The starting design was a nanobody that lay against a cupin, its long CDR3 paired with one of the target's strands. All structures and binding outcomes described here were predicted by a model, and none was measured.

Cupin target: MIAERMRDLAERDQTDLRTVHHFSAGVYAKQMHLPAGHMAVSHKHAYDHLSILAAGVAVVETDHGKQTYRAPACIEIKAGLNHAITAIEDVTWFCIHATNETDPEKVDRVLIQGD

Starting nanobody: EVQLLESGGGEVQPGGSLRLSCAASGFTVSSNIMSWYRQAPGKQREWVSTIFTDGDTRYAESVKGRFTISRDNAKNTLYLQMSSLRAEDTAVYYCAALILVSGRPDSPHSFLAPYWGQGTLVTVKP

With each chain numbered sequentially, CDR3 residues P108, S110 and L112 made backbone hydrogen bonds to target H43, V41 and M39. CDR2 gathered around target K66, while framework Y37 and W47 met target G37 and I88. Each candidate was built on the template, the best design so far, and every substitution was in the nanobody.

The first candidate carried H109Y and L112Y. H109 had hydrogen-bonded to target K30 and S42, and L112 had rested on target M39. Computed binding went up, making this the template. Y109 lost those bonds but lay against target M32, S42, H83 and C95, while Y112 added target V41. Broader aromatic packing probably helped at one or both sites.

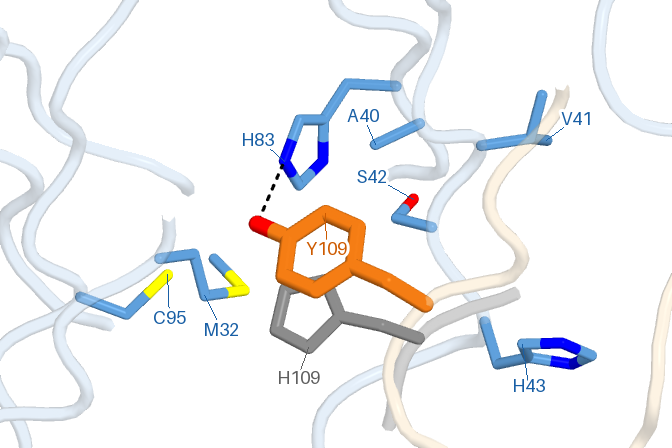
H109Y near target M32, S42, H83 and C95, with the old side chain gray, the new one orange and target residues blue. These views use one predicted model apiece and draw its polar contacts as dashes; the description keeps to bonds found in a majority of the models.

F52Y and P114S changed a ring touching target V59 and K66 and a proline against target G37 and H38. Computed binding went down. The nanobody shifted, Y52 moved to target R5, and the framework lost its Y37 hydrogen bonds and W47 packing. A more flexible CDR3 base may have contributed.

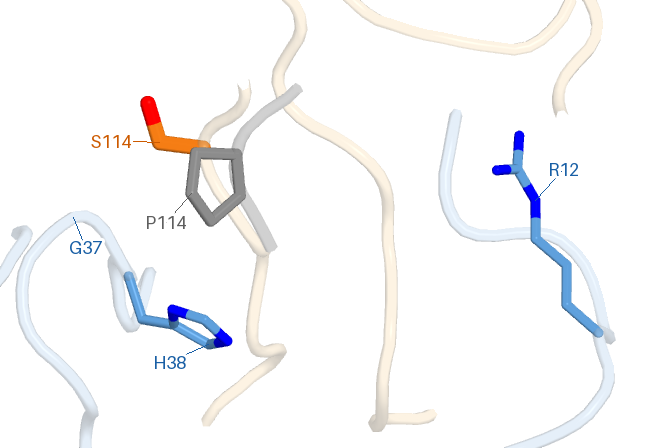
P114S beside target G37 and H38.

Next came D54W and Y115S. D54 had formed a salt bridge with target K66, whereas Y115 only grazed target R12. Computed binding fell sharply, and the nanobody could not be placed reliably. Trading a charge pair for a bulky ring seemed the likelier cause.

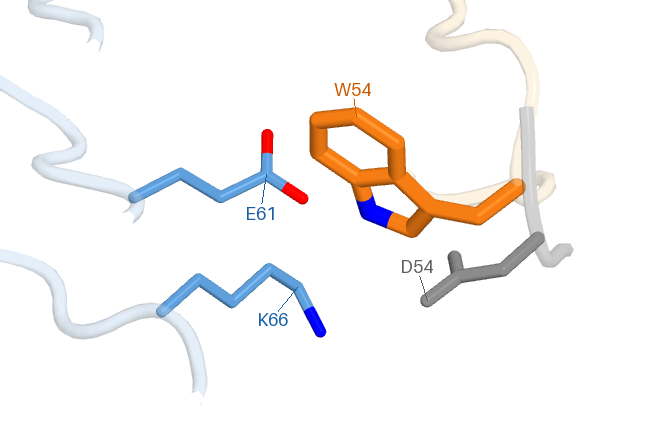
D54W beside target E61 and K66.

I33E replaced a light contact with target M39 and T86, and S110Y a serine bonded to target V41 and H43. The pair lowered computed binding. Y110 kept those bonds and reached target M6 and L9. E33 paired with target R5 but sat near target E61, where repulsion may have offset the gains.

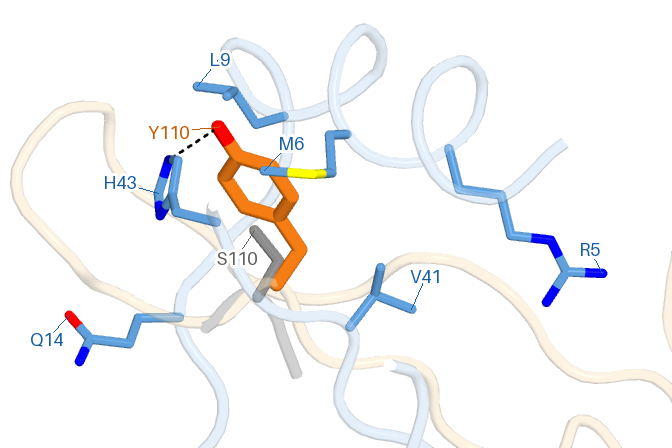
S110Y among target M6, L9, V41 and H43.

Another candidate combined T53N, R104K, Y109F and F111A. T53 and R104 had bonded to target R5 and H43, Y109 had covered target M32, and F111 had touched target L17, L34 and A40. Computed binding held about level, and the template stayed. N53 and K104 made no lasting contact, but F109 remained packed and the A111 backbone bonded to target T15, perhaps compensating for the missing ring.

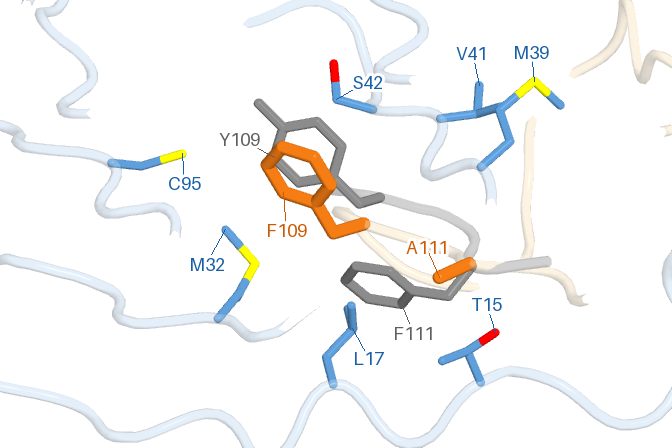
Y109F and F111A with target T15, L17, M32 and S42.

S102R and P108L altered a serine skimming the target near D8 and a proline against target D108 and I112. Computed binding rose, and both were carried forward. R102 merely brushed target M6, but L108 kept the backbone pairing and added target K30, H45 and L111. Its longer hydrophobic reach was the more plausible source of the gain.

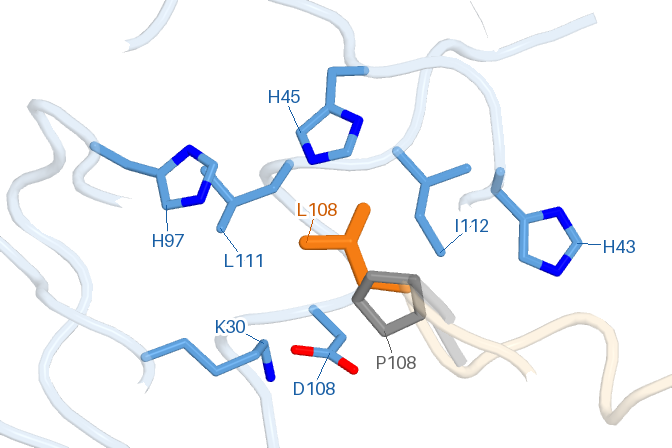
P108L among target K30, H45, D108, L111 and I112.

R58W, D106W, F111K and P114Y were tried together. R58 had grazed target K66 and T68, D106 had paired with target R109, F111 had lain among target L17, M32 and L34, and P114 had met target G37 and H38. Computed binding dropped steeply, with no dependable binding mode. A charge in a hydrophobic patch, a lost salt bridge or crowding could each have been responsible.

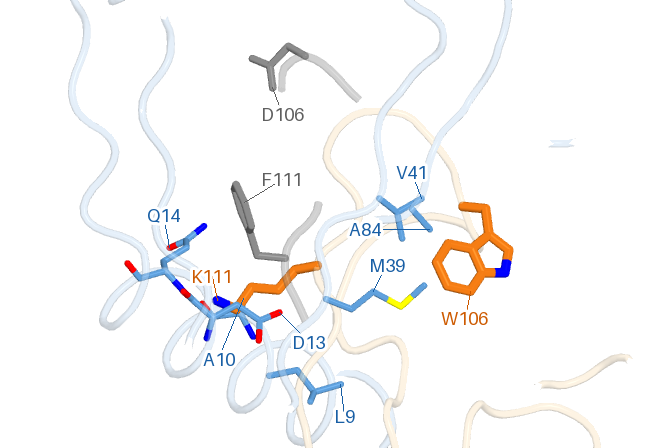
F111K and D106W laid onto the template's pose, with target D13, Q14, M39 and V41.

L108I and F111W reshaped the side chains facing target H45 and target L17, respectively. Computed binding declined. I108 exchanged packing on target K30 for target H43, and W111 kept its neighbours while adding target Q14 and T15, so the contacts offered no clear explanation.

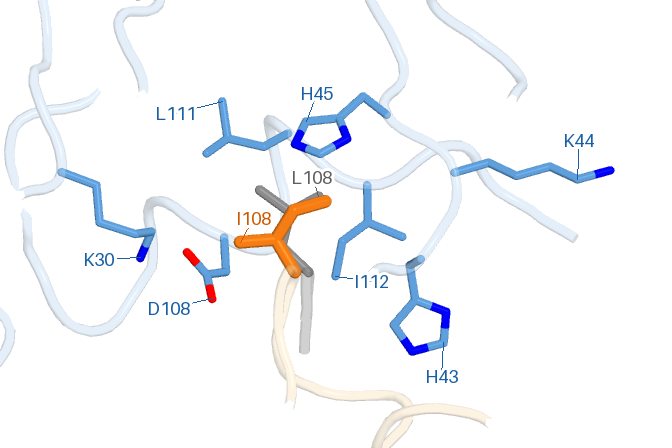
L108I near target K30, H43 and H45.

The next candidate held I33Q, F52W, S110D and F111L. I33 had touched target M39, F52 target V59 and K66, S110 the backbone of target V41, and F111 the patch around target L34. Computed binding went up, and all four entered the template. Q33 hydrogen-bonded to target T86 and D110 to target H43, W52 kept the same partners, and L111 settled against target T15, L17 and H38. V101 and R102 also engaged target D13 and T15. Better polar matching may have helped, though no substitution was isolated.

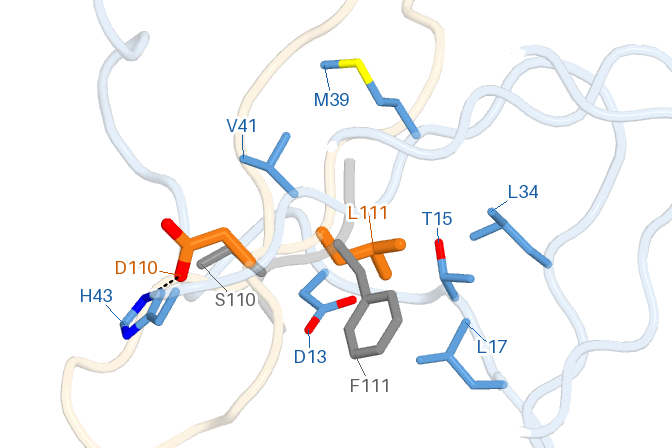
F111L and S110D with target T15, L17, V41 and H43.

L98Y and Y109R replaced a leucine on target M39 and a ring nestled among target M32, H83 and I85. Computed binding went far down. The nanobody shifted, Y98 reached target G37 and T86, and R109 bonded to target S42 but lost target H83 and I85. A flexible cation probably suited this largely nonpolar pocket poorly.

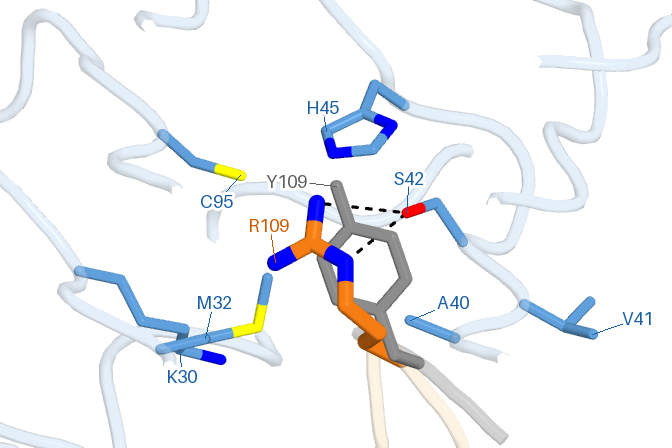
Y109R among target K30, M32, A40 and S42.

D106E lengthened the acid paired with target R109, and Y112F removed the hydroxyl from the ring on target M39 and V41. Computed binding was essentially unchanged, and neither was kept. E106 still touched target R109 without the salt bridge, and F112 preserved the packing, suggesting that the hydroxyl mattered little.

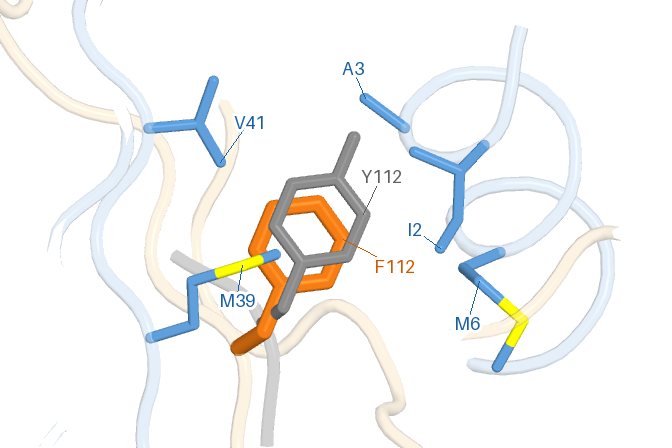
Y112F near target A3, M39 and V41.

L100I and L111V followed. L100 had lacked a regular partner, while L111 had touched target T15, L17 and H38. Computed binding decreased. I100 reached target M39 as Y112 lost its packing there, V111 left target H38, and V101 and R102 lost their contacts with target D13 and T15, respectively. The loop may have been seated less well.

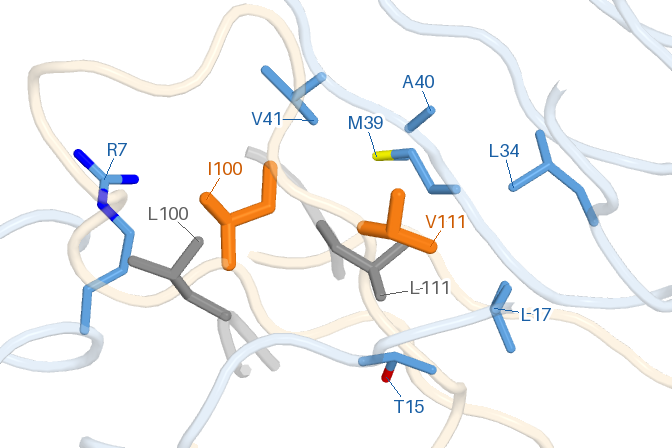
L111V and L100I with target T15, L17, L34 and M39.

R58K and L111T changed that same leucine and an arginine hydrogen-bonded to target K66 and T68. Computed binding went down. K58 lay against target V59 and K66 without those bonds, and T111 bonded to target T15 but left target H38. The same V101 and R102 contacts disappeared, hinting that leucine helped position that stretch.

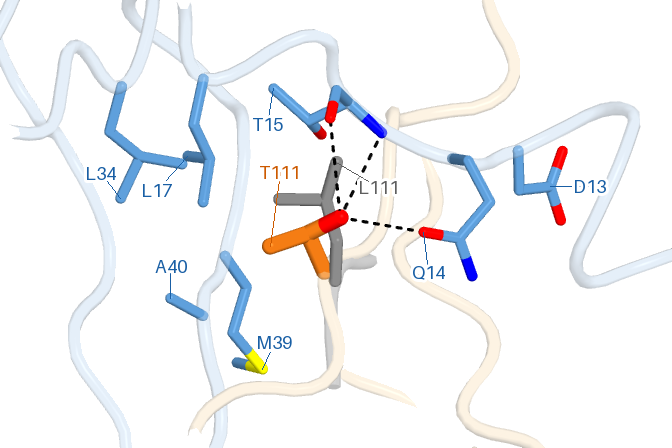
L111T near target T15, L17 and A40.

R102K and P114L acted on an arginine bound to target D13 and T15 and the proline on target G37 and H38. A large fall in computed binding followed, leaving no trustworthy placement. Lysine preserved the charge, so losing either arginine's hydrogen-bond geometry or proline's rigidity was a plausible cause.

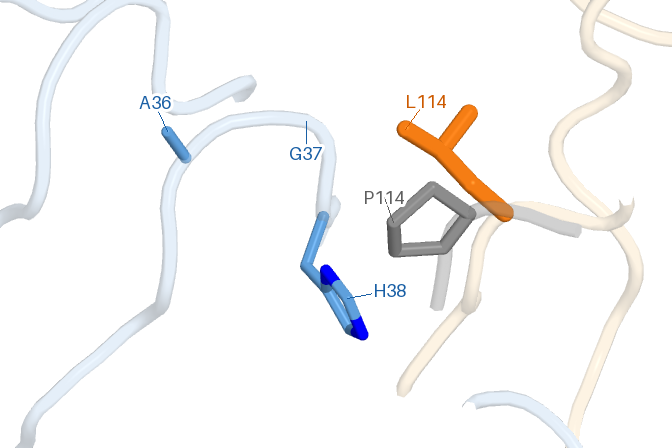
P114L beside target A36, G37 and H38.

N32M, D54M, Y109F and P114Y came as a set. N32 had made no stable contact, D54 had paired with target K66, Y109 had bonded to target H83, and P114 had abutted target G37. Computed binding plunged, and the complex was left uncertain. Because Y109F had been tolerated in an earlier combination, suspicion fell more on positions 54 and 114.

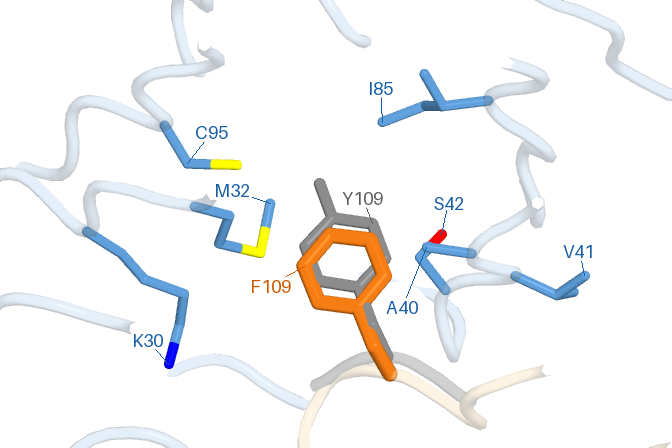
Y109F among target M32, S42, I85 and C95.

S31T, N32Y, R102S and P114A changed two unengaged CDR1 residues, the arginine at target D13 and the proline at target G37 and H38. Computed binding was lower. T31, Y32 and S102 found no steady partner, and A114 retained only target G37. The lost salt bridge and thinner packing were likely contributors.

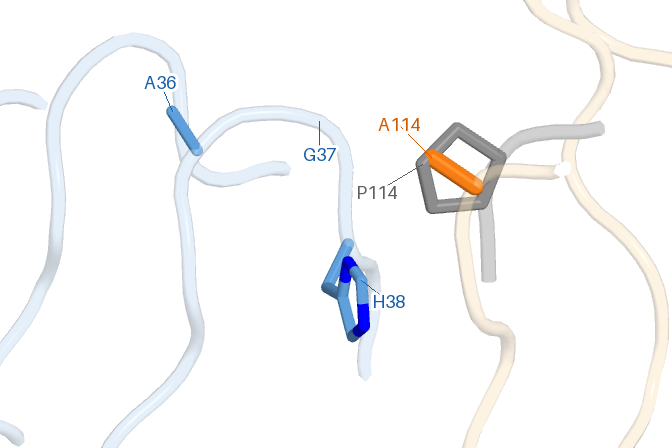
P114A beside target A36, G37 and H38.

N32Y was also combined with Q33M, D106W and D110I. N32 had been unengaged, while Q33, D106 and D110 had made polar links to target T86, R109 and H43. Computed binding went down heavily. Y32 reached target M6 and L9, and the other three still touched their partners, but nonpolar contact apparently could not replace the side-chain hydrogen bonds and salt bridge.

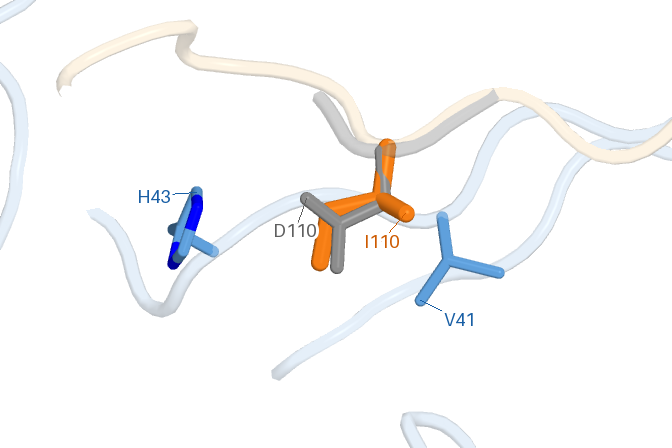
D110I beside target V41 and H43.

The best design was the ninth candidate, carrying I33Q, F52W, S102R, P108L, H109Y, S110D, F111L and L112Y. Its computed binding stood far above that of the start, and its interface was predicted with confidence.

Final nanobody: EVQLLESGGGEVQPGGSLRLSCAASGFTVSSNQMSWYRQAPGKQREWVSTIWTDGDTRYAESVKGRFTISRDNAKNTLYLQMSSLRAEDTAVYYCAALILVRGRPDSLYDLYAPYWGQGTLVTVKP

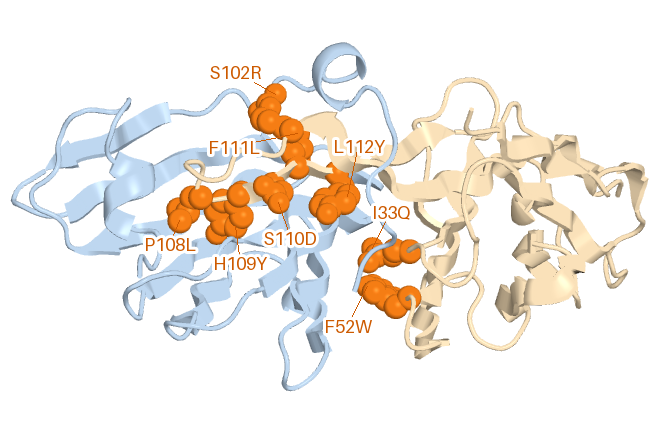
The final complex, with the target pale blue, the nanobody pale orange and side chains that differ from the start as orange spheres.

The predictions favored a CDR3 whose backbone at 108, 110 and 112 paired with target H43, V41 and M39. Along it they preferred leucine at 108, aromatic rings at 109 and 112, a small hydrogen-bonding side chain at 110, leucine at 111 and proline at 114. Around that core, the best design matched Q33 with target T86, R58 with target T68, R102 with target D13 and an acid at 106 with target R109. W52, D54 and D56 surrounded target K66, and Y37 and W47 anchored the framework.

The predictions disfavored positive charge at 109 or 111, valine or threonine at 111, an acid at 33 near target E61, and hydrophobic replacements for the acids at 54, 106 and 110. Every candidate that gave up P114 also lost computed binding. Since all substitutions came in combinations, each of these preferences remained an inference.